Tuning an antibody against uroporphyrin-III methyltransferase

The target is uroporphyrin-III methyltransferase, or possibly a single domain of it. The site is a largely helical surface, bordered by loops and a little strand, and the binder is an antibody Fv made of heavy-chain and light-chain variable domains.

The target sequence is: MIKVKRVYDPPEPDDGLRILVDRLWPRGVKKESAKIDLWLKEVAPSDELRRWFGHDPAKWEEFKARYAEELRGNPAFEELKRLAASGNITLLYAARDRAHNNAVVLKELLEKNT

The starting antibody is: VH: EVQLVQSGAEVKKPGASVKVSCKASGYTFTNSLMYWVRQAPGQGLEWIGEIIVYDGDTNFNEKFKSRATLTVDTSTSTAYLELSSLRSEDTAVYYCARGLGGDYWGQGTLVTVSS VL: DIQMTQSPSSLSASVGDRVTITCKASQNIYSLLAWFQQKPGKAPKGLIRSADTLQSGVPSRFSGSGSGTDFTLTISSLQPEDFATYYCQQYFGLTATFGQGTKVEIK

The two are predicted to dock like this:
């Protein structure tokens, strides 16, 4: 089971391994209270891609395609596949848009091969 | 009920190979990771490597990478460890386990390497 | 290579005692640590995953804590069936490493 949640949403018992997938640490979040089991910042979109996307929903389909290409051969994505195959995980992100963010793309890519 | 059932004990000579099987039942085999661990007599646990079932991706302890091969047969829900160029120090009980947290383990397979 | 060092190597305790076993990682592994129990002649049994999450069917007297490099397994009230060897294991990155084990003997 792969879940996607904002890092600001409350932890739940069935979240499994809670993995932050943003490049930057989220504002206002203390490590001890966030229950983040792993900060996998190397799996996040490049700074170039993130700035180009700018959270613009009109760019969503192109963002997904470019992000998927960045993830080809990425060791952090391989690490994420390993963890997803071992049990439940929750991908945590900070963006306000719950439908158009990097964690949504990661979930789609991880689920394509199951 | 989840079960991992391993093949029986083996006796091998130095330089030979051994192939240990691990048959899974009671869960969706393709949605899992299988990892292999060994334990020499009187010693602790040593990770050998792992395989992601649905795509065959593997990761190994560098100590074993050149001699160990991990495979799966999804039609029989069976994982395999093959270890080549056996030495006496490879004498151990070999275990399969489901997932990195190891929620289910096989019963173990004793491999004895002696001349 | 990530090394895992357990302390102590062995201990003796009485039924009802609180038992604490520690595990130190040579680098930050976040919370990617599991604890296992192994009784003589038997396969290991998973106790805890993700540093603090009990596996199904594990008695609540077992608990895990820690993150980063320092981790602890606690048995709040030792029972006769807890006489075993305990192992920690890191699974950070694309590796896995067991600690050397801690043997718990009943005094």
């Amino acid at each position: 089971m792969i879940k996607v949640k904002r890092v600001y949403d409350p932890p739940e018992p069935d979240d499994g391994l809670r993995i932050l997938v943003d490049r930057l640490w989220p504002r206002g979040v203390k490590k001890e209270s966030a229950k983040i089991d792993l900060w996998l910042k190397e799996v996040a979109p490049s700074d170039e891609l993130r700035r180009w996307f700018g959270h613009d929903p009109a760019k969503w389909e192109e963002f997904k395609a470019r992000y998927a290409e960045e993830l080809r051969g990425n060791p952090a994505f391989e690490e994420l596949k390993r963890l997803a195959a071992s049990g439940n995980i929750t991908l945590l992100y900070a963006a306000r848009d719950r439908a158009h963010n990097n964690a949504v793309v990661l979930k789609e890519l991880l689920e394509k091969n199951t | 009920e989840v079960q991992l059932v391993q093949s029986g004990a083996e006796v091998k000579k130095p330089g030979a190979s051994v192939k240990v099987s691990c048959k899974a039942s009671g869960y969706t085999f393709t949605n899992s990771l299988m990892y292999w661990v060994r334990q020499a007599p009187g010693q602790g646990l040593e990770w050998i490597g792992e395989i992601i079932v649905y795509d065959g991706d593997t990761n190994f302890n560098e100590k074993f990478k050149s001699r160990a091969t991990l495979t799966v047969d999804t039609s029989t829900s069976t994982a395999y460890l093959e270890l080549s160029s056996l030495r006496s120090e490879d004498t151990a009980v070999y275990y399969c386990a489901r997932g990195l947290g190891g929620d289910y383990w096989g019963q173990g397979t004793l491999v004895t390497v002696s001349s | 290579d990530i090394q895992m060092t357990q302390s102590p190597s062995s201990l003796s305790a009485s039924v009802g005692d609180r038992v604490t076993i520690t595990c130190k990682a040579s680098q930050n592994i976040y919370s990617l640590l599991a604890w296992f129990q192994q009784k003589p002649g038997k396969a290991p049994k998973g106790l805890i995953r993700s540093a603090d999450t009990l596996q199904s069917g594990v008695p609540s007297r077992f608990s895990g804590s820690g993150s980063g490099t320092d981790f602890t397994l606690t048995i709040s009230s030792l029972q006769p069936e807890d006489f075993a060897t305990y192992y920690c294991q890191q699974y950070f990155g694309l590796t896995a490493t067991f600690g050397q084990g801690t043997k718990v003997e009943i005094k």

Numbering runs sequentially along each chain, with no antibody scheme applied. The site centers on the target helix from Glu78 to Ser86, with Leu17, Asp37, Leu38 and Trp39 facing the light chain and Asn113 facing the heavy chain. All structures and outcomes here come from a structural model, so they are plausible predictions that no experiment has checked. Each candidate is compared with the incumbent, the best design up to that point.

1. What does heavy-chain L100V do in CDR-H3? Computed binding goes up, and the mutation is carried forward. Leucine rests against the target's Arg82 and Ser86. Valine keeps that packing and adds a backbone hydrogen bond to Ser86, perhaps because the shorter side chain lets the loop settle closer to the end of the helix.

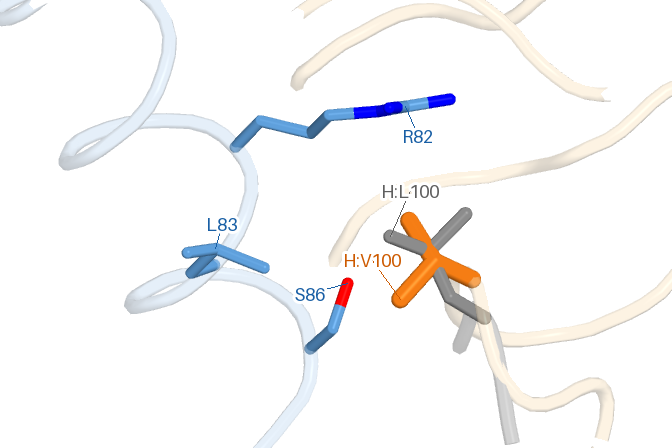
Heavy-chain L100V, with the old side chain in gray, the new one in orange, and target Arg82, Leu83 and Ser86 in blue. Only one of the repeated predictions is pictured each time, with dashes for its possible hydrogen bonds; the text follows the consensus of the predictions, so the two can differ.

2. How does light-chain G93A fare in CDR-L3? It scores far below the incumbent and is dropped. Glycine makes backbone hydrogen bonds to the target's Glu79 and Arg82, whereas the alanine candidate cannot be placed reliably on the target. An added methyl group can alter a loop's preferred shape, but the contacts do not explain so large a loss.

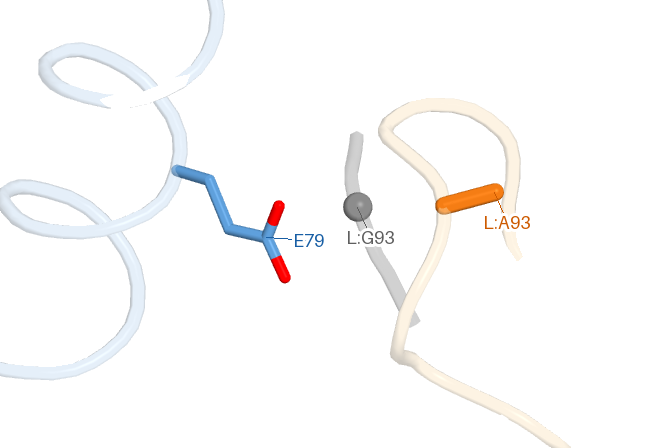
Light-chain G93A beside target Glu79.

3. What happens with heavy-chain L33F in CDR-H1? By the model, this candidate is far less likely to bind, so leucine stays. Leu33 lies against the target's Arg82 and Ala85, and its backbone forms a hydrogen bond with that of Ala85. Phenylalanine yields no dependable arrangement of the complex, which suggests that the rigid ring is too bulky for such a close approach.

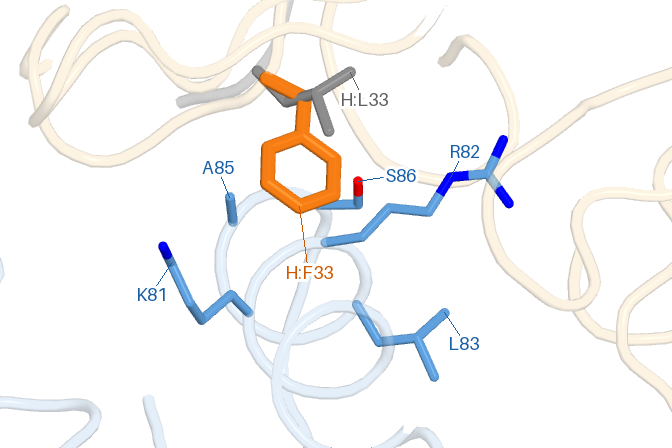
Heavy-chain L33F, overlaid on the earlier design's pose, with target Lys81, Arg82, Leu83, Ala85 and Ser86.

4. Where does light-chain L94W lead? It is predicted to destabilize the complex severely and is discarded. This CDR-L3 leucine sits against the target's Glu78 and Glu79, probably along the nonpolar stems of their side chains. With tryptophan, the antibody's placement becomes uncertain. The broad indole may not fit where leucine does.

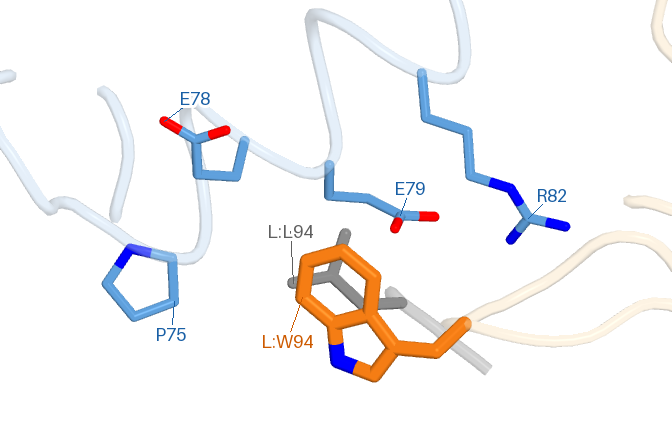
Light-chain L94W near target Pro75, Glu78, Glu79 and Arg82.

5. Does heavy-chain S32T shift the prediction? Computed binding is about the same, and the incumbent stands. Serine and threonine both merely graze the target's Ala85 from CDR-H1, so the extra methyl group seems to have little to work with.

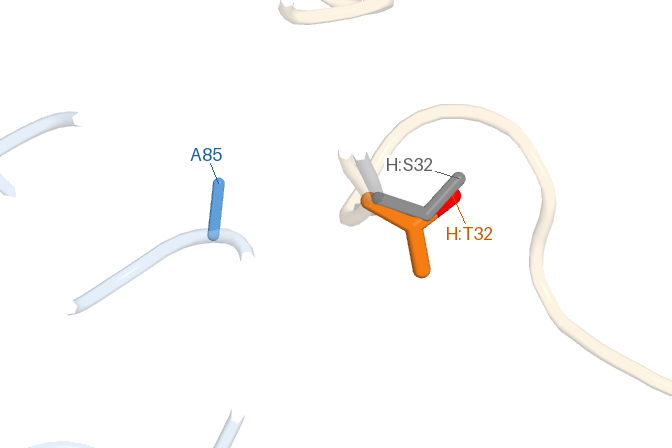
Heavy-chain S32T next to target Ala85.

6. What is the effect of light-chain L32A in CDR-L1? Computed binding goes down sharply, and leucine is retained. Leu32 nestles against the target's Leu17 and Leu38 in a small hydrophobic cluster. The alanine candidate has no trustworthy bound structure, plausibly because a methyl group is too short to cover this greasy patch.

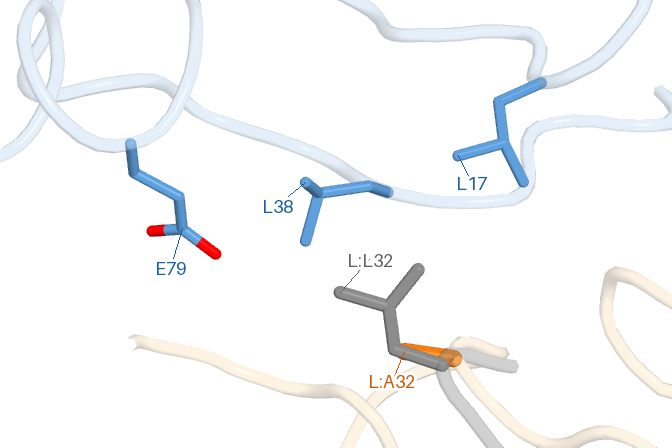
Light-chain L32A with target Leu17, Leu38 and Glu79.

7. How does heavy-chain Y54R compare in CDR-H2? It scores roughly level with the incumbent and is not adopted. Tyrosine leans on Asn113 and Thr114 at the end of the target chain, while arginine keeps only the Asn113 contact. Trading an aromatic ring for a flexible, charged side chain with so little effect suggests a permissive edge of the site.

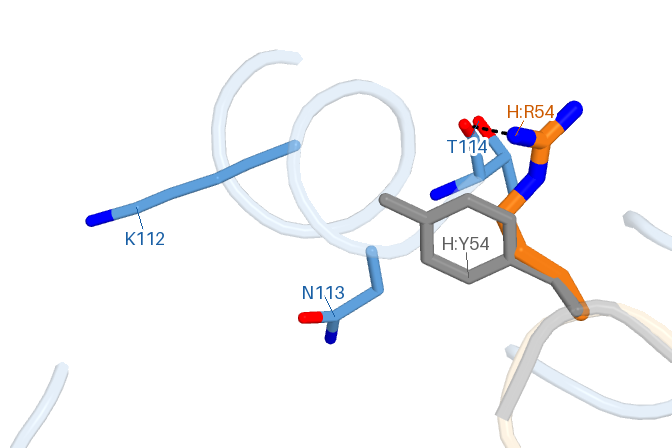
Heavy-chain Y54R alongside target Lys112, Asn113 and Thr114.

8. What comes of light-chain Y91F in CDR-L3? The candidate is more likely to bind, by the model, and becomes the incumbent. Either residue packs against the target's Leu83 and makes a backbone hydrogen bond to Arg82, so the contacts do not reveal the reason. One possibility is that the tyrosine hydroxyl is costly to bury in nonpolar surroundings, a cost that phenylalanine avoids.

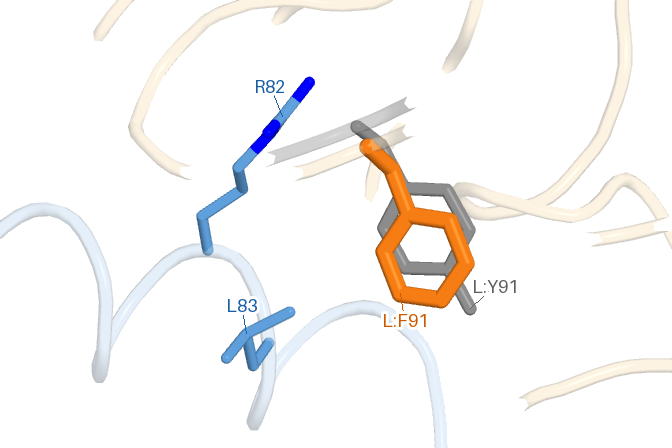
Light-chain Y91F beside target Arg82 and Leu83.

9. What about light-chain A96L, further along the same loop? It is predicted to stabilize the complex and joins heavy-chain L100V and light-chain Y91F in the incumbent. Alanine and leucine alike only brush the target's Arg82, and heavy-chain Val100 loses its packing against target Ser86. Direct contacts therefore do not account for the gain. The larger side chain might support the loops by filling space within the antibody.

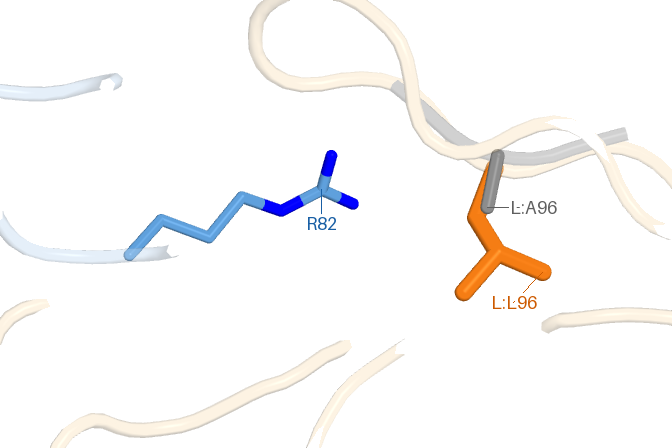
Light-chain A96L near target Arg82.

10. How does the model respond to heavy-chain D57S in CDR-H2? Computed binding holds about steady, and aspartate remains. Asp57 forms a salt bridge with the target's Lys81 but also sits near the like charge of Glu78. Serine has neither interaction and hardly reaches Lys81, so the lost attraction and the relieved repulsion may cancel.

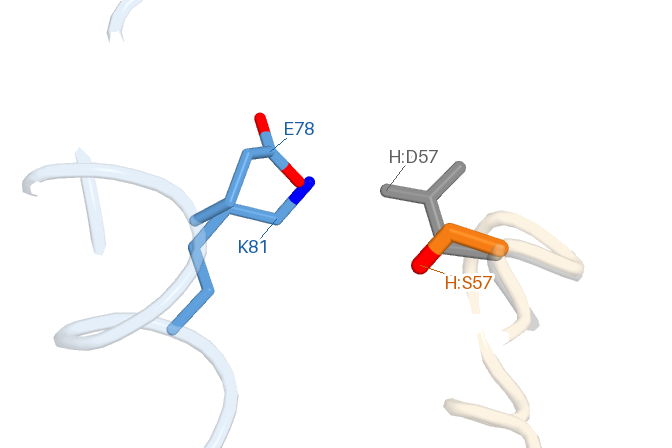
Heavy-chain D57S with target Glu78 and Lys81.

11. What does light-chain G93W bring to CDR-L3? It scores about even with the incumbent, which keeps its glycine. Tryptophan retains the backbone hydrogen bond to target Glu79, gives up the one to Arg82, and spreads across Leu40, Pro75, Ala76 and Glu79. Light-chain Leu32 also gains packing against target Leu83, and light-chain Leu94 gains a backbone hydrogen bond to target Glu79. These additions may repay a cost of replacing glycine that alanine cannot offset.

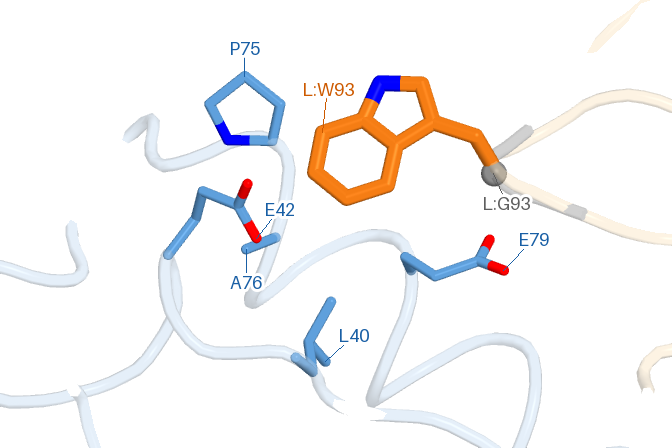
Light-chain G93W among target Leu40, Glu42, Pro75, Ala76 and Glu79.

12. What follows from heavy-chain S32N? By the model, the candidate is about as likely to bind as the incumbent, and serine is kept. Asparagine, like serine and threonine, makes only glancing contact with the target's Ala85. Small polar residues appear interchangeable at this CDR-H1 position.

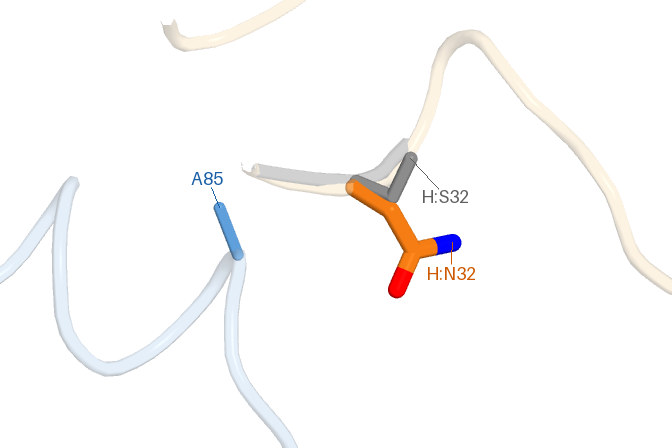
Heavy-chain S32N beside target Ala85.

13. How does heavy-chain G99Y play out in CDR-H3? It scores far below the incumbent and is set aside. Glycine only skims the target's Ser86, yet with tyrosine the model finds no convincing way to seat the antibody. The ring may crowd its neighbors, or the loop may need a backbone shape that glycine adopts more easily.

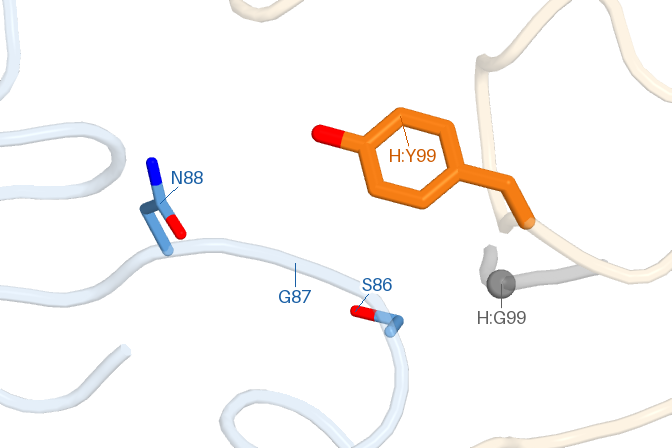
Heavy-chain G99Y near target Ser86, Gly87 and Asn88.

14. What is the result of light-chain L94G? Computed binding goes down, so leucine stays in CDR-L3. Its packing against the target's Glu78 and Glu79 gives way to faint contact with Glu79 and Arg82. Light-chain Gly93 also loses its backbone hydrogen bond to target Arg82, although light-chain Leu32 picks up target Leu83. Taken with the larger loss for tryptophan, this suggests that position 94 needs a medium-sized side chain.

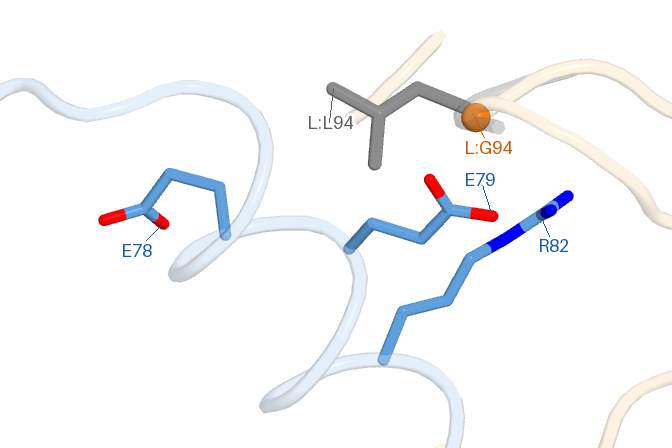
Light-chain L94G with target Glu78, Glu79 and Arg82.

15. Does heavy-chain Y54F change the picture in CDR-H2? The predicted stability of the complex is essentially unchanged, and tyrosine is retained. Phenylalanine still meets the target's Asn113 but no longer rests on Thr114. As with arginine, neither the hydroxyl nor the Thr114 contact appears to matter much.

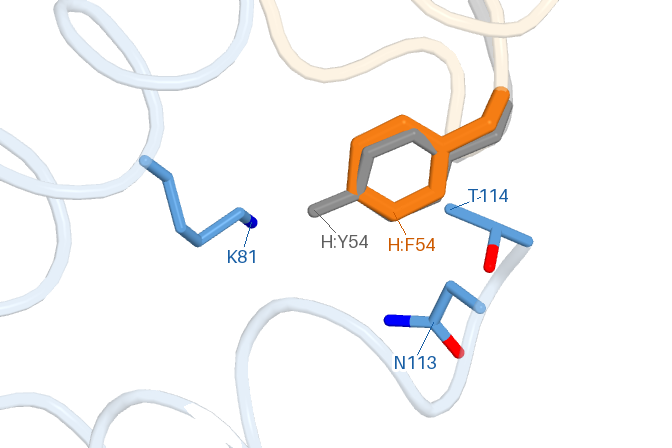
Heavy-chain Y54F alongside target Lys81, Asn113 and Thr114.

16. Where does light-chain L32V land? It scores on a par with the incumbent and is not carried forward. Valine lets go of the target's Leu17 but stays against Leu38. Since alanine fares so much worse at this CDR-L1 position, the requirement may be enough hydrophobic bulk to reach Leu38.

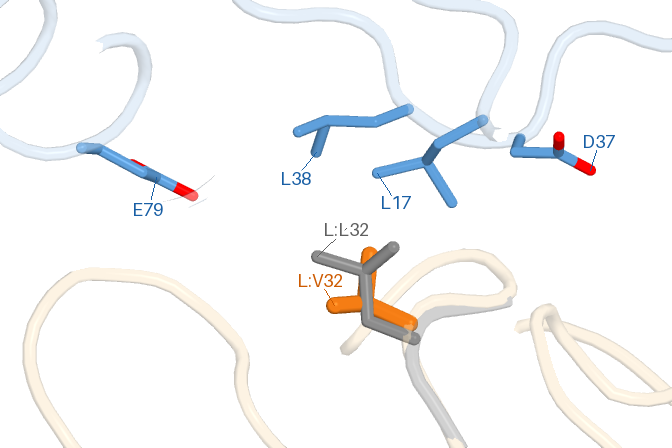
Light-chain L32V near target Leu17, Asp37, Leu38 and Glu79.

The best design overall carries heavy-chain L100V and light-chain Y91F+A96L. By the model, it is far more likely to bind than the starting antibody, and its interface is predicted with confidence.

Its sequence is: VH: EVQLVQSGAEVKKPGASVKVSCKASGYTFTNSLMYWVRQAPGQGLEWIGEIIVYDGDTNFNEKFKSRATLTVDTSTSTAYLELSSLRSEDTAVYYCARGVGGDYWGQGTLVTVSS VL: DIQMTQSPSSLSASVGDRVTITCKASQNIYSLLAWFQQKPGKAPKGLIRSADTLQSGVPSRFSGSGSGTDFTLTISSLQPEDFATYYCQQFFGLTLTFGQGTKVEIK

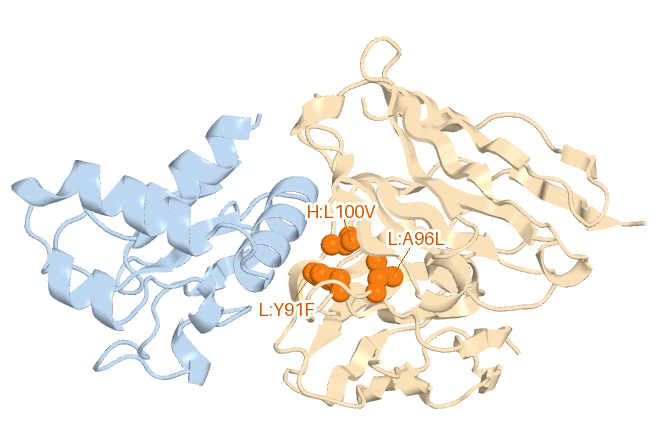
The whole final complex, with the target in pale blue, the antibody in pale orange, and the side chains of heavy-chain L100V and light-chain Y91F+A96L as orange spheres.

The predictions favor a binder that surrounds the target helix, especially Arg82. Acidic side chains meet its positive charges, with heavy-chain Glu50 pairing with Arg82 and heavy-chain Asp55 with Lys81, though neither acid is tested by mutation. Heavy-chain Leu33 and Ile52 supply nonpolar packing around target Ala85. Backbone hydrogen bonds from light-chain positions 91, 93 and 95 converge on Arg82, while light-chain Tyr30, Leu32 and Phe92 cover the hydrophobic patch around target Leu38.

Among the side chains tried, the model prefers valine at heavy-chain 100, phenylalanine at light-chain 91, and leucine at light-chain 94 and 96. Light-chain 32 takes either leucine or valine, and light-chain 93 takes glycine or tryptophan. Heavy-chain 32, 54 and 57 tolerate the tested replacements without gaining from them.

The predictions argue against adding aromatic bulk at heavy-chain 33, heavy-chain 99 or light-chain 94, against cutting light-chain 32 to alanine or light-chain 94 to glycine, and against alanine at light-chain 93. On the whole, they favor closely fitted hydrophobic side chains on loops whose backbones can still reach the target helix.